Researcher: The target is toluene monooxygenase from Nostocales, possibly one domain of it: MATIPLMAGFRGDFALILAFVENTDTMDVVAQKVAHHVIGKRLPSKKASMKVKHNERVLESHVTVAQANIQPQDYIEVFYDE

The starting antibody Fv, with heavy (HC) and light (LC) chains each numbered sequentially, is: VH: QVQLQESGPGLVKPSETLSLTCTVSGFSIKDYLWHWVRQAPGKGLEWLGVINYKGYTSYNTPFTSRLTISVDTSKNQFSLKLSSVTAADTAVYYCARSRSAYFDHWGQGTLVTVSS VL: EIVLTQSPDFQSVTPKEKVTITCRASQSVSDYLHWYQQKPDQSPKLLIKHATTLESGIPSRFSGSGSGTDFTLTINSLEAEDAATYYCQQIFSLTLTFGQGTKLEIK

Modeller: Every structure and binding effect here is computed, not measured.

Researcher: The first trial changes HC serine 100 to asparagine in CDR-H3 and LC tyrosine 32 to glutamine in CDR-L1. The serine grazes target Pro72 and Gln73, and the tyrosine rests on target Pro5. What is the verdict?

Modeller: Unfavourable; predicted binding goes down. No reliable pose emerges, so the cause is unclear, though losing a nonpolar surface against the proline may contribute.

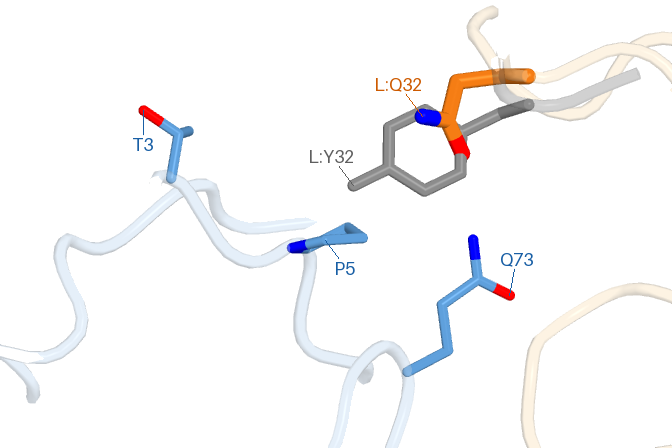
LC tyrosine 32 (gray) to glutamine (orange), overlaid on the earlier pose, with target Thr3, Pro5 and Gln73 (blue). In every panel, a dashed line is a polar contact in that particular model; the text counts only contacts that most of the models share.

Researcher: Does binding rise with HC leucine 33 to aspartate and HC serine 100 to threonine? The leucine, in CDR-H1, lies against target Met7.

Modeller: No, it is predicted to fall. The pose is uncertain, but a charge beside a greasy methionine could be costly.

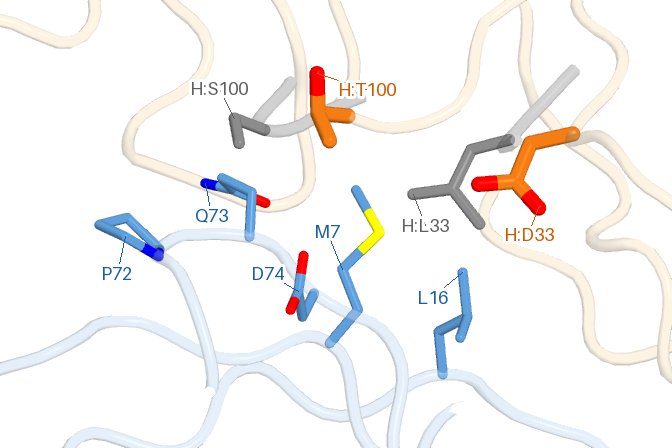
HC leucine 33 to aspartate and serine 100 to threonine, with target Met7, Leu16 and Gln73.

Researcher: At the same positions, is binding better or worse with HC leucine 33 to asparagine and HC serine 100 to methionine?

Modeller: Most likely neither, by prediction, so the starting design remains the incumbent. HC Asn33 only brushes target Met7, Leu16 and Gln73, and HC Met100 finds no firm contact despite its length.

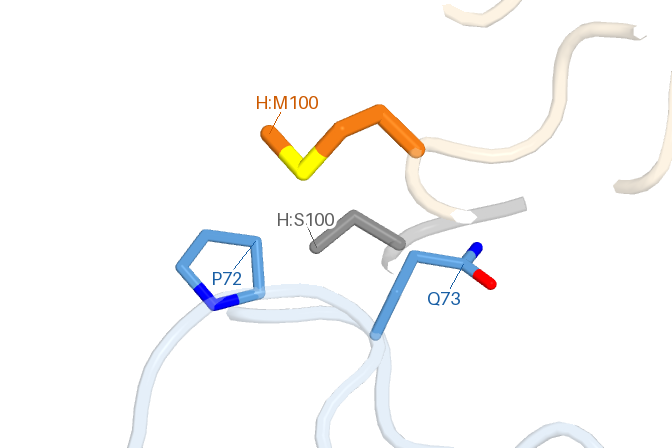
HC serine 100 to methionine, with target Pro72 and Gln73.

Researcher: In CDR-L3, LC Ser93 just reaches target Leu18. Does serine 93 to methionine raise, lower or preserve binding?

Modeller: It lowers predicted binding. There is no dependable pose to explain why.

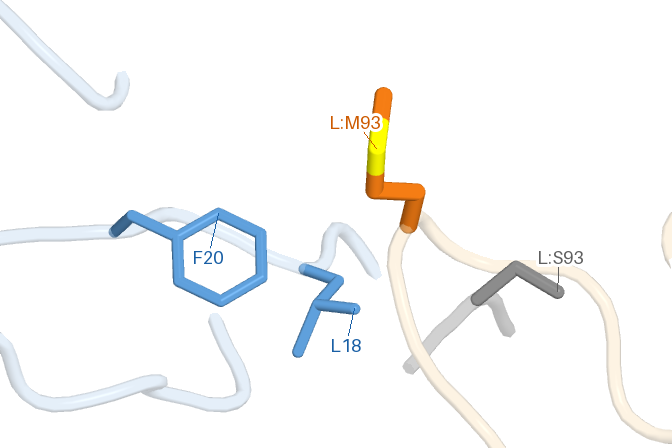
LC serine 93 to methionine, overlaid on the earlier pose, with target Leu18 and Phe20.

Researcher: How would you judge HC lysine 54 to arginine with HC alanine 101 to glycine? The lysine, in CDR-H2, forms a salt bridge with target Glu77 near the target's positive Arg11 and Lys53. The alanine, in CDR-H3, sits against target Gln73.

Modeller: Very favourable; predicted binding goes up sharply, and this becomes the incumbent. HC Arg54 keeps the bridge, while HC Gly101 only skims target Pro72 and Gln73. Target Tyr75 now meets HC Leu33 instead of HC Tyr56, and several hydrogen bonds change. Removing the methyl may let the loop settle better, or arginine's broad charged group may suit the bridge, but the trial cannot separate them.

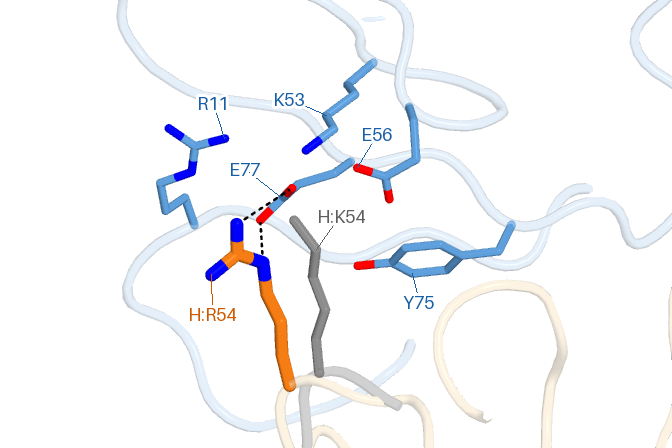
HC lysine 54 to arginine, with target Arg11, Lys53 and Glu77.

Researcher: Next come HC leucine 33 to histidine and LC isoleucine 91 to threonine. The leucine touches target Met7 and Tyr75. The isoleucine, in CDR-L3, packs against target Gln73 and hydrogen-bonds to it through the backbone. Does binding rise?

Modeller: No, it stays flat in the prediction, and neither is kept. HC His33 holds both contacts. LC Thr91 loses the packing but retains the bond, which needs no particular side chain.

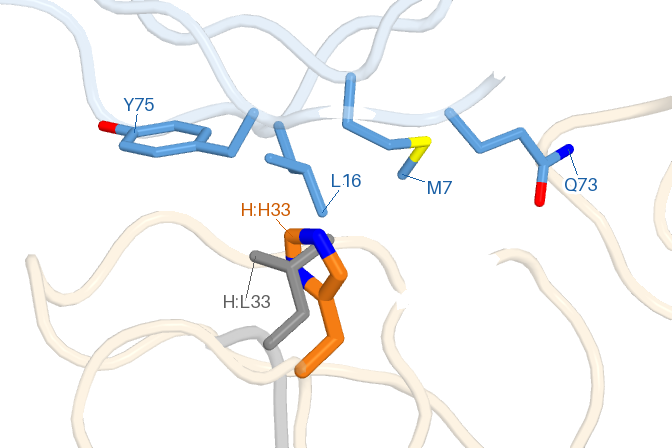
HC leucine 33 to histidine, with target Met7 and Tyr75.

Researcher: Is the design better or worse with HC glycine 101 to serine and LC phenylalanine 92 to methionine? The glycine skims target Pro72 and Gln73, and the phenylalanine leans on target Phe20.

Modeller: Worse, most likely, as modelled. HC Ser101 gains a hydrogen bond to target Gln73, but LC Met92 leaves target Phe20. Either the lost aromatic contact or the added bulk in CDR-H3 could be responsible.

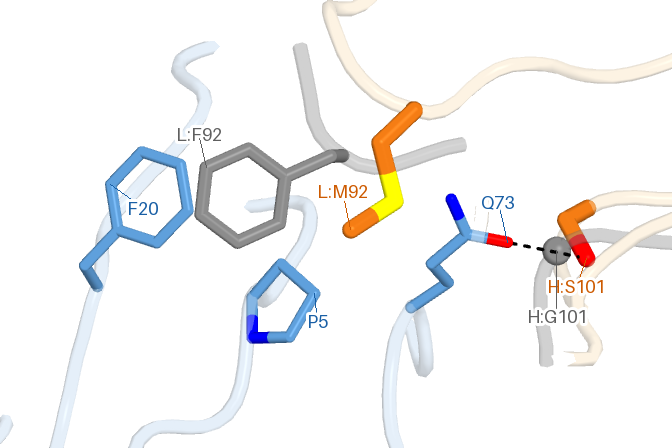
LC phenylalanine 92 to methionine and HC glycine 101 to serine, with target Pro5, Phe20 and Gln73.

Researcher: What do HC arginine 54 to lysine and HC glycine 101 to threonine do to binding? They alter the residues facing target Glu77 and Gln73.

Modeller: They lower predicted binding greatly. HC Lys54 still forms the salt bridge, and HC Thr101 presses on target Gln73, while HC Leu33 and Asn52 lose interactions with target Tyr75. The branched threonine may displace the loops, though the lysine could share the blame.

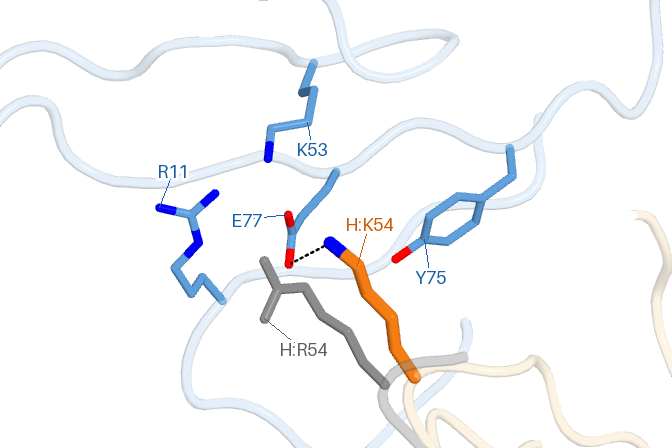
HC arginine 54 to lysine, with target Lys53, Tyr75 and Glu77.

Researcher: What is your verdict on HC leucine 33 to methionine, beside target Met7 and Tyr75, with HC tyrosine 56 to tryptophan? That CDR-H2 tyrosine covers target Gly9 and the Asp13 to Leu16 loop, and bonds to the backbone of target Gly12.

Modeller: Neutral; computed binding is flat, and the incumbent stays. HC Met33 adds target Leu16, which HC Val50 loses, and HC Trp56 spreads onto target Phe10, Arg11, Tyr75 and Glu77. Wider coverage alone seems insufficient.

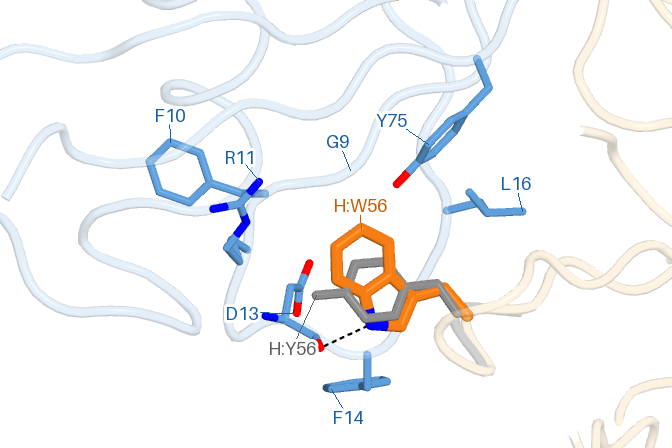
HC tyrosine 56 to tryptophan, with target Phe10, Arg11, Asp13 and Tyr75.

Researcher: Against that same loop, does binding rise with HC tyrosine 56 to histidine alone?

Modeller: Yes, it is predicted to rise, and the replacement is carried forward. The smaller ring keeps the packing and hydrogen-bonds to the backbone of target Phe10 and Asp13 instead of Gly12. Its two nitrogens probably match the loop's backbone better than one hydroxyl does.

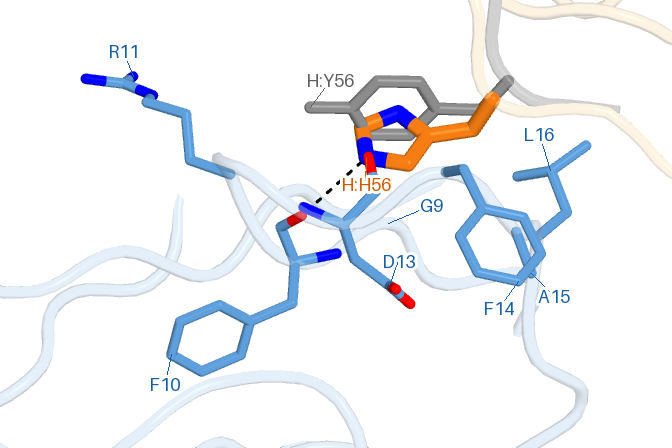
HC tyrosine 56 to histidine, with target Gly9, Phe10 and Asp13.

Researcher: HC Gly101 now lightly touches only target Gln73. Does glycine 101 to tyrosine raise, lower or preserve binding?

Modeller: It lowers modelled binding steeply, even though the ring packs against target Pro72 and Gln73. This single replacement suggests there is little room here, which also fits the serine and threonine trials.

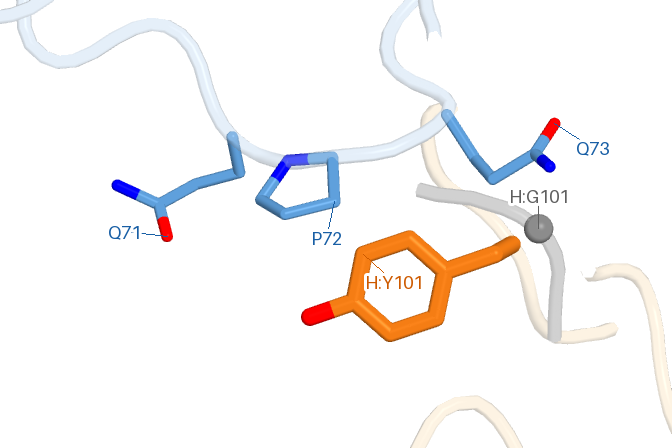
HC glycine 101 to tyrosine, with target Gln71, Pro72 and Gln73.

Researcher: How do you rate HC histidine 56 to glycine, where the ring bonds to target Phe10 and Asp13?

Modeller: Unfavourable; expected binding goes down. Glycine hardly reaches the target loop, so the lost packing and hydrogen bonds are the likely cause.

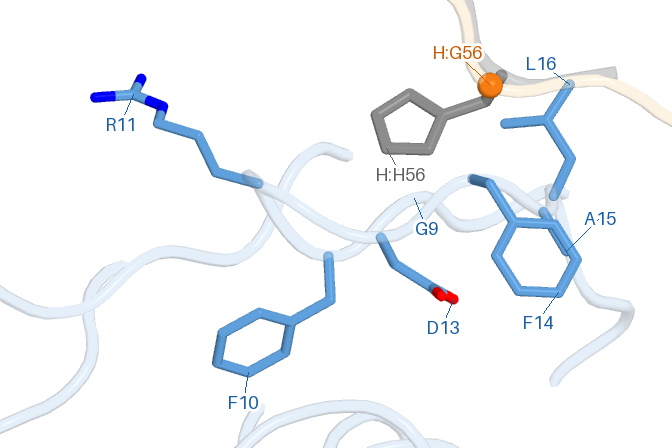
HC histidine 56 to glycine, with target Phe10, Asp13 and Leu16.

Researcher: Take HC aspartate 31 to asparagine and HC asparagine 52 to aspartate. HC Asp31, in CDR-H1, sits against the likewise negative target Glu56. HC Asn52, in CDR-H2, packs and hydrogen-bonds with target Tyr75. Does binding rise?

Modeller: Yes, predicted binding rises greatly, and both join the incumbent. HC Asn31 hydrogen-bonds to target Glu56, and HC Asp52 keeps both interactions with target Tyr75. Trading repulsion for a hydrogen bond is a plausible reason, but neither replacement is tested alone.

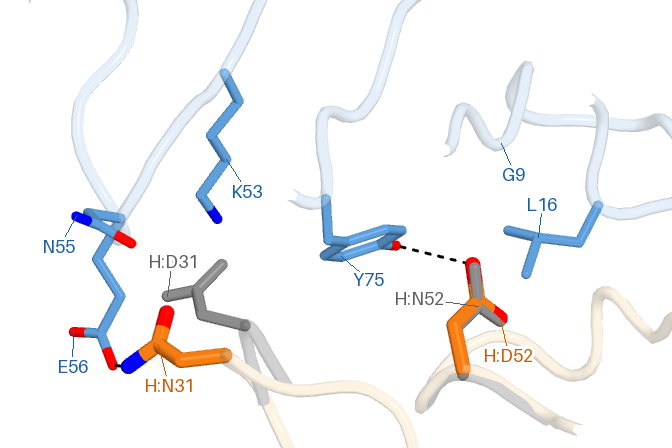
HC aspartate 31 to asparagine and asparagine 52 to aspartate, with target Glu56 and Tyr75.

Researcher: Is binding better or worse with HC aspartate 52 to leucine, at target Tyr75, and HC threonine 57 to isoleucine? The threonine pairs backbone to backbone with target Phe14 and Leu16.

Modeller: Most likely worse, the prediction says. HC Ile57 preserves the pairing, but HC Leu52 packs without a hydrogen bond. The hydroxyl of target Tyr75 may prefer a polar neighbour, though the isoleucine could also matter.

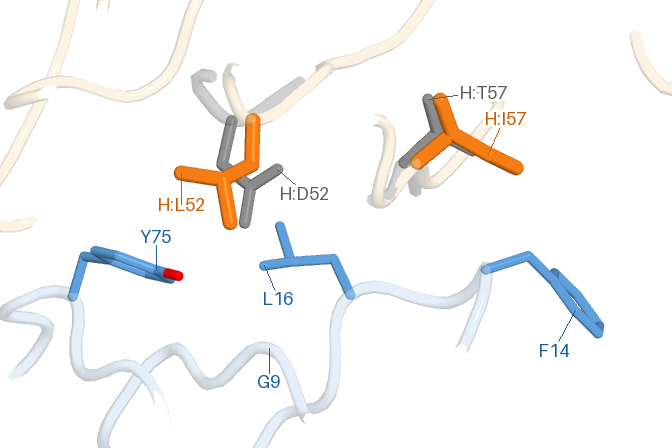
HC aspartate 52 to leucine and threonine 57 to isoleucine, with target Phe14, Leu16 and Tyr75.

Researcher: LC Ser93 grazes target Leu18 and Gln73. What does serine 93 to histidine do to binding?

Modeller: It preserves predicted binding and is not adopted. The ring settles against target Leu18, and LC Leu94 reaches target Leu16, apparently for little net benefit.

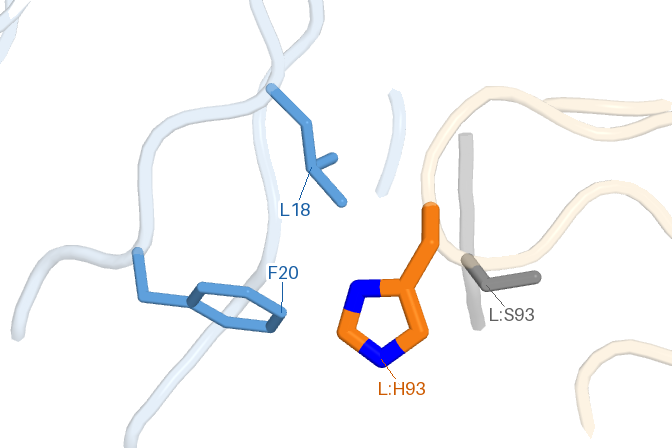
LC serine 93 to histidine, with target Leu18 and Phe20.

Researcher: What verdict goes to HC arginine 54 to tyrosine with HC serine 100 to threonine? The arginine bridges to target Glu77 and lies against target Arg11, and the serine now hydrogen-bonds to target Asp74.

Modeller: Very unfavourable; computed binding drops sharply. HC Tyr54 touches target Glu77 but offers no charge, and HC Tyr53 loses its hold on that glutamate. HC Thr100 gives up the bond to target Asp74. These lost polar interactions probably account for the drop, in unknown shares.

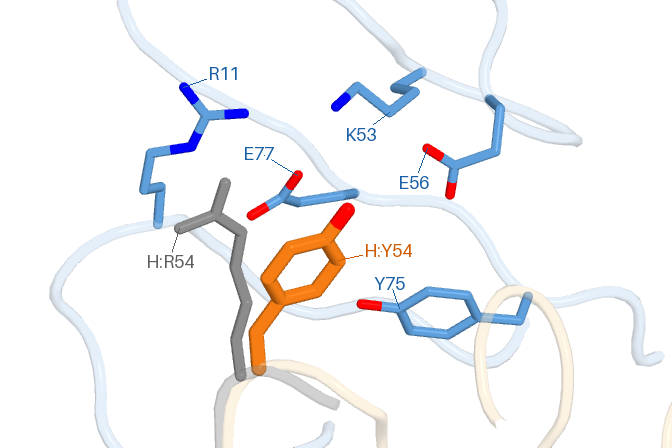
HC arginine 54 to tyrosine, with target Arg11 and Glu77.

Researcher: LC Tyr32 rests on target Pro5 and Pro72. Does binding rise with tyrosine 32 to leucine?

Modeller: No, modelled binding stays flat, so the tyrosine remains. Leucine reaches both prolines, suggesting that a nonpolar surface is enough.

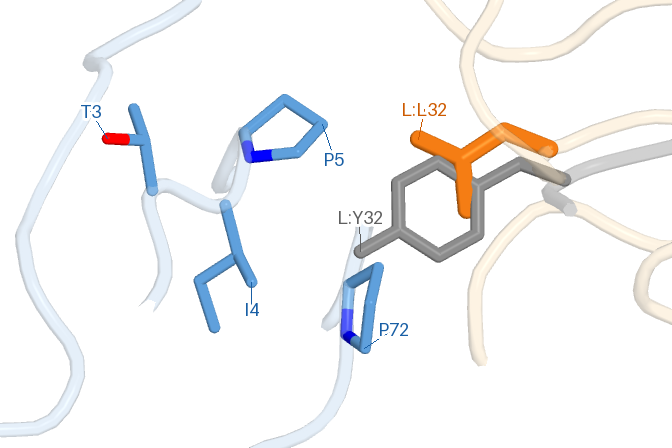
LC tyrosine 32 to leucine, with target Pro5 and Pro72.

Researcher: Is it better or worse with HC histidine 56 to arginine and LC isoleucine 91 to valine? The histidine bonds to target Phe10 and Asp13, and the isoleucine holds target Gln73.

Modeller: Most likely neither, as computed, and the incumbent stands. HC Arg56 gains a salt bridge to target Glu77 and a hydrogen bond to target Tyr75, but loses the bond to target Asp13. LC Val91 keeps the isoleucine's contacts. The cost of burying a flexible, charged side chain may offset the gains.

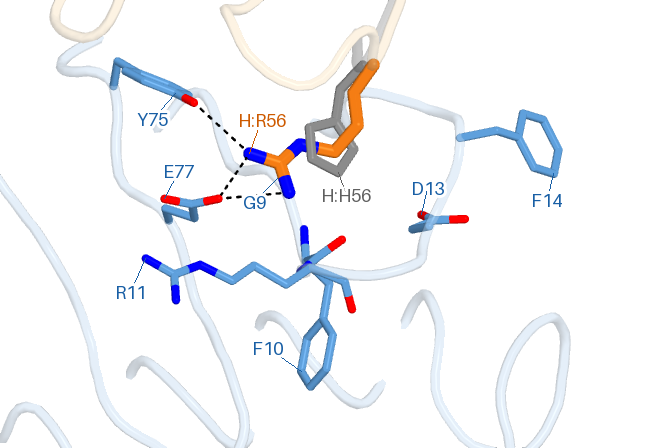
HC histidine 56 to arginine, with target Phe10, Asp13, Tyr75 and Glu77.

Researcher: Which design is best overall?

Modeller: The one carrying HC Asn31, Asp52, Arg54, His56 and Gly101, with the LC unchanged. It is predicted to bind far better than the start, with a confidently modelled interface: VH: QVQLQESGPGLVKPSETLSLTCTVSGFSIKNYLWHWVRQAPGKGLEWLGVIDYRGHTSYNTPFTSRLTISVDTSKNQFSLKLSSVTAADTAVYYCARSRSGYFDHWGQGTLVTVSS VL: EIVLTQSPDFQSVTPKEKVTITCRASQSVSDYLHWYQQKPDQSPKLLIKHATTLESGIPSRFSGSGSGTDFTLTINSLEAEDAATYYCQQIFSLTLTFGQGTKLEIK

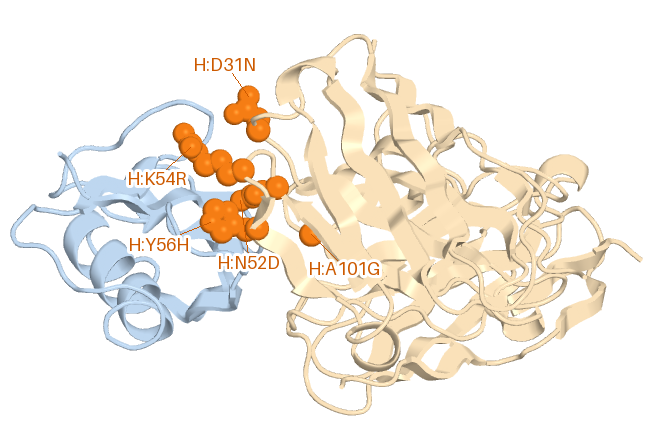
The final complex, with the target pale blue, the binder pale orange and the changed side chains as orange spheres.

Researcher: What does this target want from a binder?

Modeller: The predictions favour an interface centred on CDR-H2. That means a positive residue at HC 54 for target Glu77, a hydrogen-bonding one at HC 52 for target Tyr75, histidine at HC 56 for the backbone of target Phe10 and Asp13, and backbone pairing at HC 57. They also favour a neutral amide at HC 31 facing target Glu56 and glycine at HC 101, though only the histidine's gain comes from a lone replacement. Around this core, uncharged packing at HC 33 and LC 32, 91 and 94 covers target Met7, Pro5, Gln73 and Leu18, with some freedom at the first three.

They argue against bulk at HC 101, stripping the side chain from HC 56 and methionine at LC 93. Paired trials also caution against acids at HC 31 or 33, leucine at HC 52 and losing the charge at HC 54. Matching the target's charges and backbone groups appears to matter more than adding contacts.